# Side-chain choices in a minibinder for a type III secretion protein

The target is a type III secretion protein from Pseudomonadaceae.

Target sequence: MSPRDREAARLLQGLGEIYQRCGQPQKALVMFLLASQILPDDAALLRSLVIAFTAQGDGERALRALERMVALEGESPGAWLLRSRACWHAGRAQDARASFQRYLQERQRA

Starting binder: MPTIREVIAVVLEFFAALKRKPTKKDREAQNAVLDLLLKLFDAKIDGDEGAGDAIRRSFEKMVRAIRRR

Folding the sequences together gives this model.
Amino acid sequence: MSPRDREAARLLQGLGEIYQRCGQPQKALVMFLLASQILPDDAALLRSLVIAFTAQGDGERALRALERMVALEGESPGAWLLRSRACWHAGRAQDARASFQRYLQERQRA
Amino acid sequence: MPTIREVIAVVLEFFAALKRKPTKKDREAQNAVLDLLLKLFDAKIDGDEGAGDAIRRSFEKMVRAIRRR
């Protein structure tokens, strides 16, 4: 992978963040998906995809992106919170509540 | 097979043409681009390299059709 490709992925990620702030979530998702084609195992991009998929109501793809993110960087209280939100948008209310309770537990461990 | 640079160029042309109001045809092309990108994401997660290759070839054809305009 070339340094130019890495720069392109970061530019695409930045455009995606701008589109999100400008209320254009579908364009944001396109930018993040492109960036993920360049950097498929970048945890920050996967986090952006989890948030973007969740915002679009695609909880199932959000959960798939989340699993890959966790495989790269491990579990965290933040990951449990993202999982809870993704489950909610996937229609998995019981799993969303369980993930949120786990988030509270993990946040208190320091 | 299309390079990642060709994919980026097509997407930027569709989504960076911000100064004109999108037509129905433009919105259909944008939706087709998104659909292909979602399918690439799914194929990657599933580890289905054959499906991934087929989707990339479809994307290349779309890129070439767009650039003739």
């Amino acid at each position: 992978m070339s340094p130019r490709d890495r720069e392109a992925a970061r530019l695409l990620q930045g455009l995606g963040e701008i589109y999100q702030r400008c209320g254009q979530p579908q364009k944001a998702l396109v930018m993040f998906l492109l960036a993920s084609q360049i950097l498929p195992d970048d945890a920050a991009l996967l986090r952006s995809l989890v948030i973007a998929f969740t915002a679009q109501g695609d909880g199932e793809r959000a959960l798939r992106a989340l699993e890959r993110m966790v495989a790269l960087e491990g579990e965290s209280p933040g990951a449990w919170l993202l999982r809870s939100r993704a489950c909610w948008h996937a229609g998995r209310a019981q799993d969303a509540r369980a993930s949120f309770q786990r988030y509270l537990q993990e946040r208190q461990r320091a | 097979m299309p390079t990642i640079r060709e994919v980026i160029a097509v997407v930027l042309e569709f989504f960076a043409a911000l100064k004109r109001k999108p037509t129905k045809k433009d919105r259909e092309a944008q939706n087709a681009v998104l659909d292909l990108l979602l399918k690439l994401f799914d194929a990657k997660i599933d580890g289905d390299e054959g499906a991934g290759d087929a989707i990339r070839r479809s994307f290349e054809k779309m890129v070439r059709a767009i650039r003739r305009r």

Every structure and outcome here is a computed prediction, not a laboratory measurement.

## Round 1: Leu37Ala

Binder Leu37, in helix 2, rests against target Val30, Leu33 and Leu34. What happens when it is trimmed to alanine?

Result: The variant is more likely to bind, by the model, and becomes the parent for the next round. Ala37 touches only target Leu33, while binder Ile8 gains target Leu34. A smaller side chain may let the neighbouring helix settle more snugly.

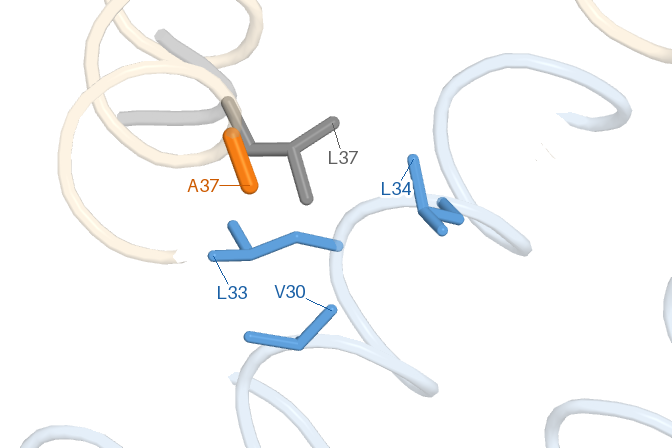
Leu37Ala with target Val30, Leu33 and Leu34, showing the old side chain in gray, the new in orange and the target's residues in blue. The close-ups each come from a single predicted structure, whose polar contacts are dashed; the discussion ignores those that don't recur across predictions.

## Round 2: Phe15Trp and Leu34Trp

Binder Phe15, in helix 1, meets target Lys27, Val30 and Met31; binder Leu34, in helix 2, meets target Gln26, Leu29 and Val30. How do two tryptophans fare?

Result: The pair underperforms greatly in silico and is dropped. Trp34 keeps the same partners, while Trp15 retains target Met31 but exchanges Lys27 and Val30 for Tyr19. The large rings may fit poorly, though neither can be blamed alone.

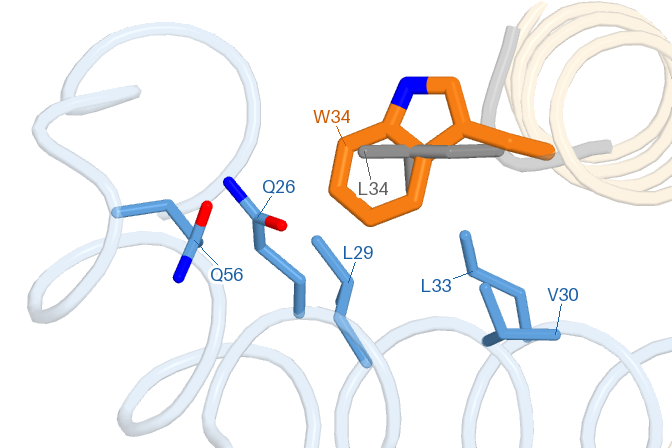
Leu34Trp with target Gln26, Leu29, Val30, Leu33 and Gln56.

## Round 3: Ile4Val and Phe15Arg

In helix 1, binder Ile4 touches target Gln37, and Phe15 covers the target's Lys27, Val30 and Met31. What if the first shrinks and the second takes a positive charge?

Result: By the model, binding is far less likely, so the parent stays. Neither new residue holds a stable contact. Binder Ile8 also loses target Leu34, and binder Leu12 loses target Leu12 and Met31. Arginine probably suits a greasy patch beside a lysine poorly, but valine may contribute.

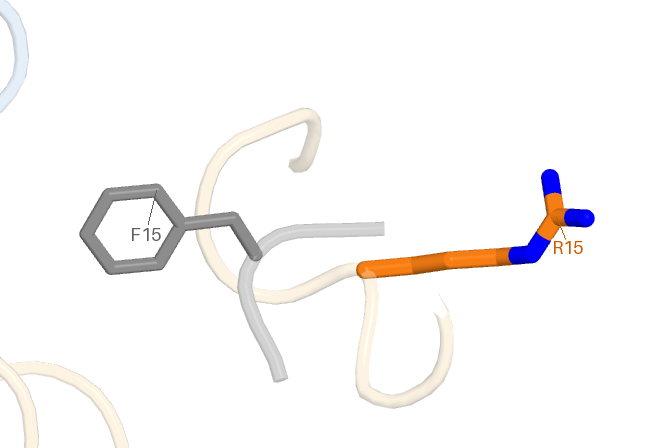
Phe15Arg, with the old binder overlaid on the new pose and no target residue near enough to draw.

## Round 4: Val11Leu

Binder Val11, in helix 1, sits against target Leu34. What does the extra carbon of leucine do?

Result: It underperforms in silico and is not kept. Leu11 still meets target Leu34, but binder Leu12 loses target Met31. The longer side chain may prop the surfaces apart.

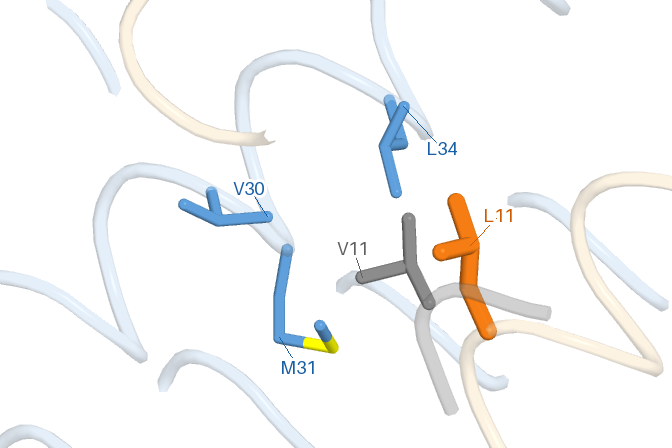
Val11Leu with target Val30, Met31 and Leu34.

## Round 5: Ile8Leu

Binder Ile8, in helix 1, nestles among target Leu12, Leu34 and Ile38. Does it matter if the same atoms branch differently?

Result: The model rates the leucine variant less likely to bind, and Ile8 stays. Leu8 has no lasting partner, binder Arg5 loses its salt bridge to target Asp5, and binder Leu12 loses target Leu12 and Met31. Shape appears to count here as well as hydrophobicity.

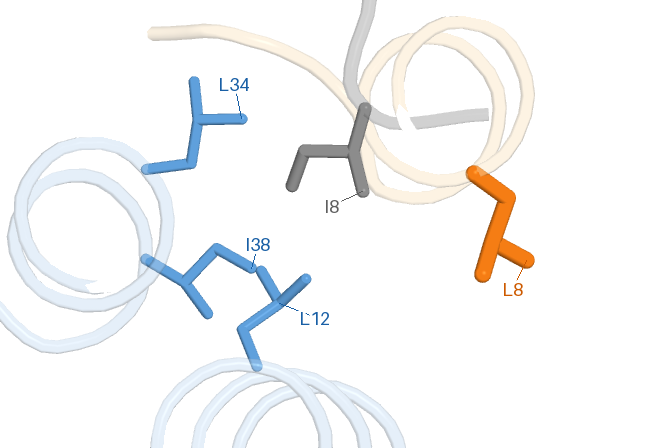
Ile8Leu with target Leu12, Leu34 and Ile38.

## Round 6: Leu40Gln

Binder Leu40, in helix 2, lies against target Gln37 and shares a backbone hydrogen bond with it. How does polar glutamine compare?

Result: Gln40 underperforms in silico and is set aside. It still touches target Gln37, but the hydrogen bond is gone. Leucine may better support the geometry that this bond needs.

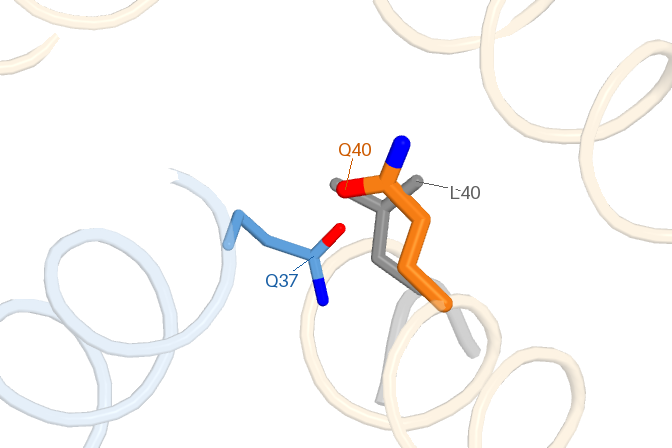
Leu40Gln with target Gln37.

## Round 7: Thr3Ser and Lys44Leu

Binder Thr3, in a loop, has no regular target partner, while binder Lys44, in helix 2, touches target Pro40. What follows from serine at one and leucine at the other?

Result: Together they outperform the parent in silico, and both carry forward. Ser3 remains unengaged, Leu44 keeps target Pro40, and binder Phe15 gains target Tyr19. Lys44 lies near target Arg68 in the starting design, so removing its charge may ease repulsion, but the two mutations are not tested separately.

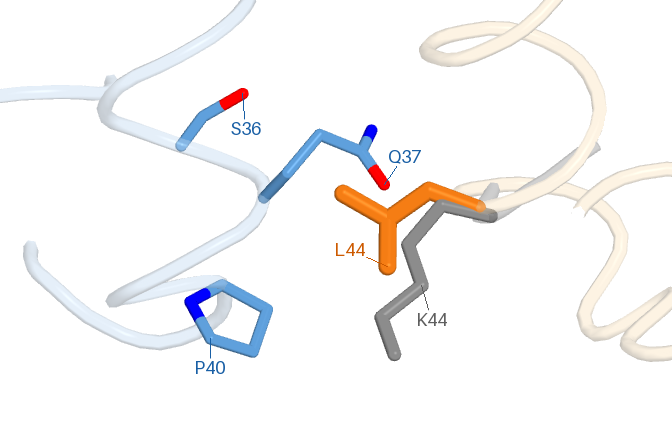
Lys44Leu with target Ser36, Gln37 and Pro40.

## Round 8: Val33Leu

Binder Val33, in helix 2, contacts target Val30. What comes of lengthening it to leucine?

Result: Binding becomes less likely, by the model, and valine is retained. Leu33 makes no consistent contact, and binder Leu12 loses target Leu12, although binder Ile45 gains target Arg68. Compact valine seems the closer fit.

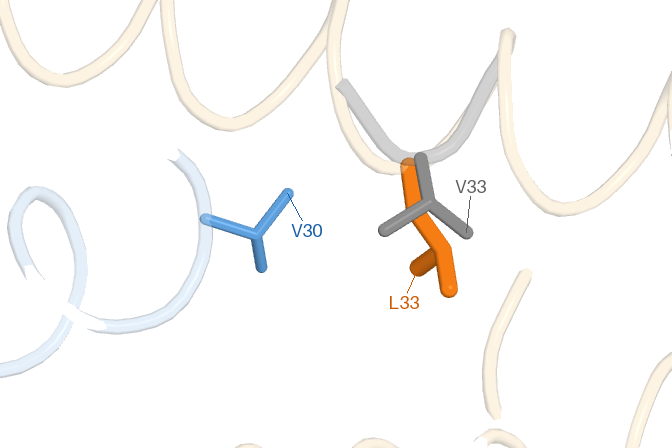
Val33Leu with target Val30.

## Round 9: Val11Leu

Binder Val11 still meets target Leu34. How does leucine fare now that the parent carries Ser3 and Leu44?

Result: It underperforms by a wide margin in silico and is dropped again. Leu11 keeps target Leu34 and binder Ile45 gains target Arg68, but binder Ile4 loses target Gln37, and binder Arg5 approaches the like-charged target Arg4. In both parents, extra bulk here seems to disturb other helix 1 contacts.

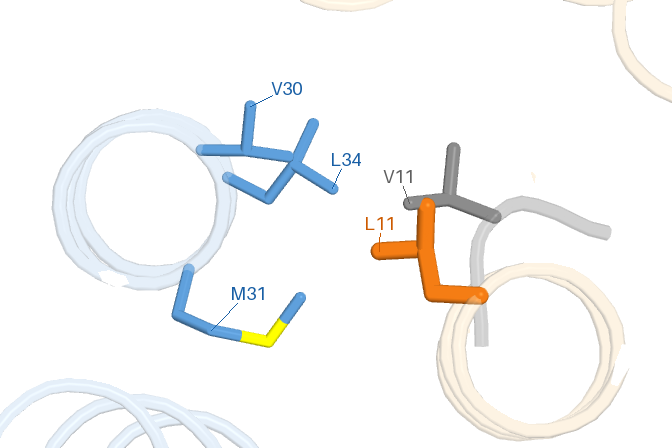
Val11Leu with target Val30, Met31 and Leu34.

## Round 10: Lys39Ile

Binder Lys39, in helix 2, has no stable contact with the target. What does an uncharged isoleucine change?

Result: This variant outperforms in silico and is the new parent. Ile39 has no stable contact either, and binder Leu34 loses target Gln26. The contacts do not explain the gain.

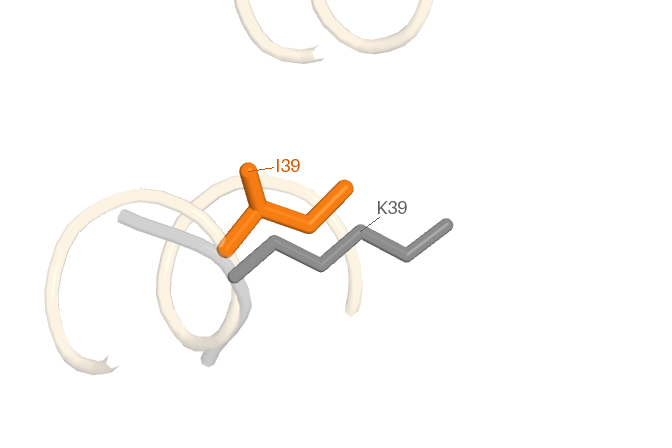
Lys39Ile, with no target residue near enough to draw.

## Round 11: Leu18Glu

Binder Leu18, in a loop, only grazes target Lys27. What happens with a negative charge there?

Result: The model finds binding about equally likely, and the parent stands. Glu18 forms a salt bridge with target Lys27, and binder Asp42 adds one with target Arg64, while binder Leu34 loses target Leu29. The charge pairs may only just repay the cost of shedding water.

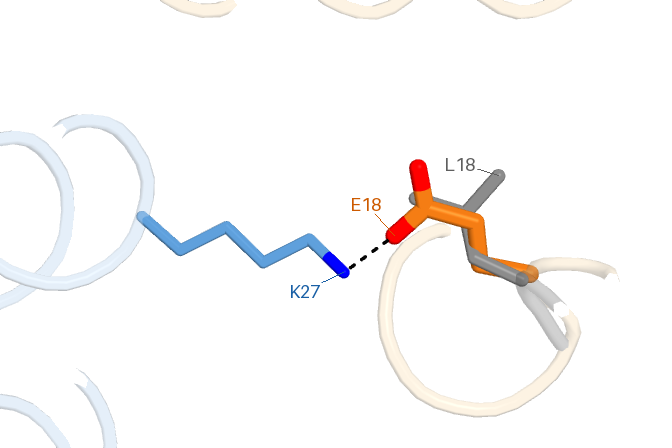
Leu18Glu with target Lys27.

## Round 12: Leu38Ile

Binder Leu38, in helix 2, reaches target Leu33, Phe53 and Arg61. What if its branch moves nearer the backbone?

Result: The two perform about equally in silico, and Leu38 stays. Ile38 keeps only target Arg61, which suggests that the other two contacts are not essential from this position.

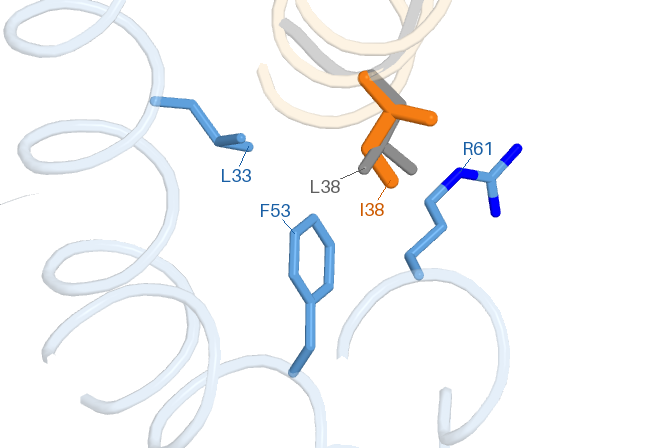
Leu38Ile with target Leu33, Phe53 and Arg61.

## Round 13: Arg5Lys and Phe41Tyr

Binder Arg5, in helix 1, pairs with target Asp5; binder Phe41, in helix 2, sits among target Leu33, Leu49, Phe53, Arg61 and Ala65. How do two conservative mutations fare?

Result: They roughly match the parent in silico and are not adopted. Lys5 preserves the salt bridge, and Tyr41 keeps all but target Ala65. Contact with target Gln37 passes from binder Leu40 to Leu44 as far as packing goes, and binder Ile45 loses target Arg64. Keeping the charge and the ring may be enough.

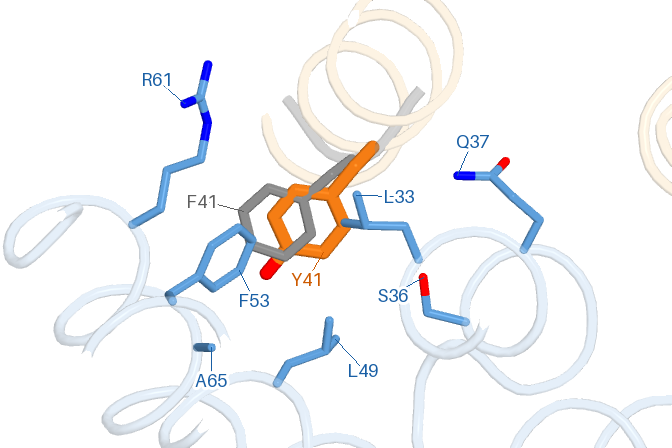
Phe41Tyr with target Leu33, Ser36, Gln37, Leu49, Phe53, Arg61 and Ala65.

## Round 14: Leu44Ala

Binder Leu44 leans on target Pro40. What does cutting it back to alanine do?

Result: Binding is about as likely, by the model, and the parent is unchanged. Ala44 merely brushes target Gln37 and Arg68, while binder Leu34 regains target Gln26. Leucine's bulk appears dispensable here.

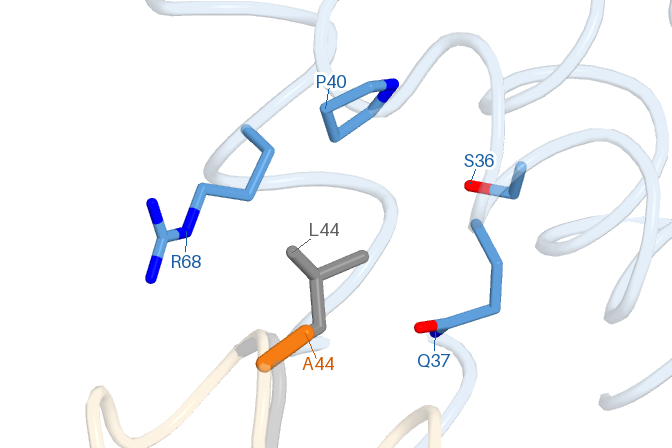
Leu44Ala with target Ser36, Gln37, Pro40 and Arg68.

## Round 15: Val7Arg

Binder Val7, in helix 1, makes glancing contact with target Leu34. How does a long, charged arginine compare?

Result: Arg7 underperforms in silico and is discarded. It only skims target Gln37 and forms no salt bridge with the target. An unpaired charge near a hydrophobic surface may be costly, though such faint contacts explain little.

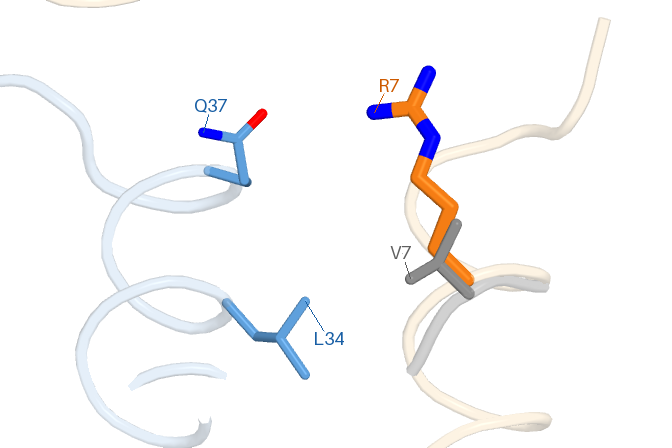
Val7Arg with target Leu34 and Gln37.

## Round 16: Ile8Val

Binder Ile8 contacts target Leu12, Leu34 and Ile38. What happens with valine, one carbon smaller?

Result: It is about level with the parent in silico, and Ile8 remains. Val8 holds target Leu12 and Leu34, while binder Ile4 picks up target Ile38. Valine shares isoleucine's branch at the beta carbon, which may be why it is tolerated where leucine is not.

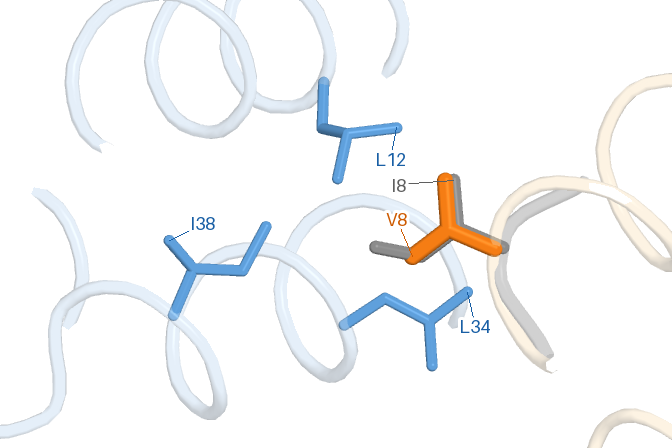
Ile8Val with target Leu12, Leu34 and Ile38.

## Round 17: Phe15Tyr

Binder Phe15 now lies against target Tyr19, Lys27, Val30 and Met31. What does a hydroxyl on its ring change?

Result: The modelled likelihood of binding hardly moves, so Phe15 stays. Tyr15 keeps the same partners, and binder Leu34 regains target Gln26. The shared ring probably does the work.

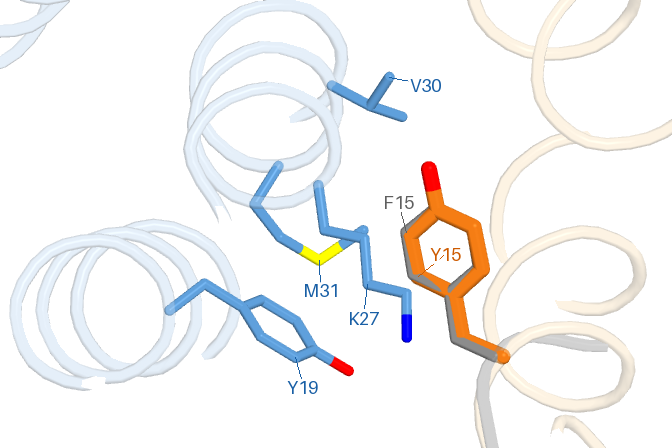
Phe15Tyr with target Tyr19, Lys27, Val30 and Met31.

## Round 18: Leu40Phe and Asp42Lys

In helix 2, binder Leu40 touches and hydrogen-bonds to target Gln37, while binder Asp42 forms a salt bridge with target Arg61. What if one grows and the other reverses charge?

Result: The variant is far less likely to bind, by the model, and is rejected. It cannot be placed reliably on the target, so its contacts are unknown. Lys42 could be repelled by target Arg61 and Arg64, and Phe40 could crowd the interface, but their effects cannot be separated.

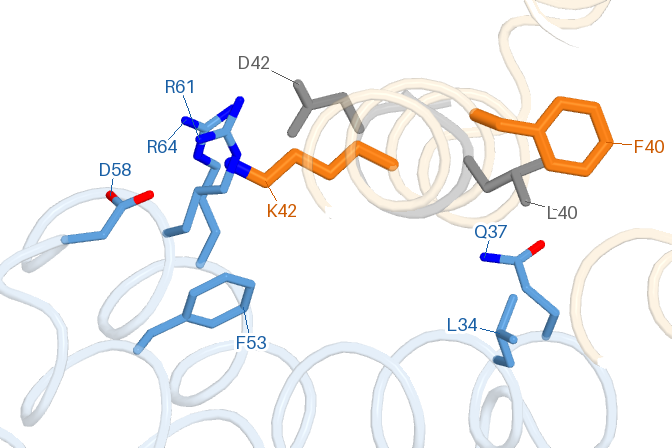
Leu40Phe and Asp42Lys, overlaid on the earlier design's pose, with target Leu34, Gln37, Phe53, Asp58, Arg61 and Arg64.

## The final design

The best design is the parent from round 10, carrying Thr3Ser, Leu37Ala, Lys39Ile and Lys44Leu. It far outperforms the start in silico, and its interface is predicted with confidence.

Final binder: MPSIREVIAVVLEFFAALKRKPTKKDREAQNAVLDLALILFDALIDGDEGAGDAIRRSFEKMVRAIRRR

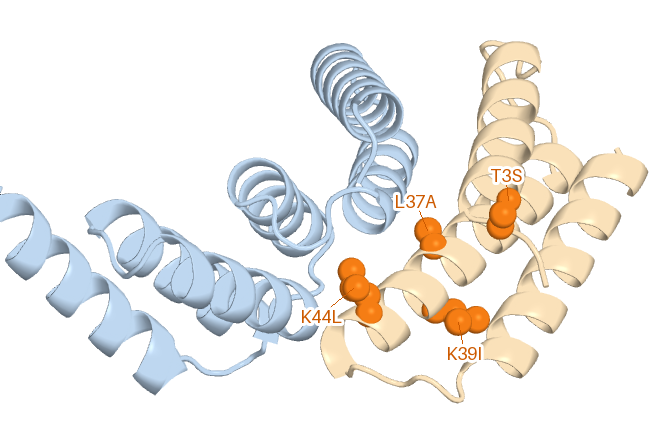
The whole final complex, with the target pale blue, the binder pale orange and side chains that differ from the start as orange spheres.

## What does this target want from a binder?

The predictions favor a closely fitted hydrophobic face across two helices. On binder helix 1, that means isoleucine or valine at 8 and compact valine at 11, both against target Leu34. Binder Leu12 meets target Leu12 and Met31, and phenylalanine or tyrosine at 15 covers the patch around target Val30.

On binder helix 2, they favor valine at 33 and small alanine at 37, with Leu34 between them, and leucine at 40 beside target Gln37. Position 38 accepts leucine or isoleucine, and an aromatic ring at 41 occupies the site lined by target Leu33, Leu49 and Phe53.

Around this core, the favored designs complement the target's charges, with a positive residue at binder position 5 for target Asp5 and aspartate at 42 for target Arg61. Leucine and alanine serve about equally at binder position 44, and isoleucine is preferred to lysine at 39 for reasons that remain unclear.

The predictions argue against leucine at binder positions 8, 11, 33 and 37, arginine at 7 and glutamine at 40. Tryptophan at 15 or 34, arginine at 15, valine at 4, phenylalanine at 40 and lysine at 42 are also suspect, though each is tested only as part of a pair.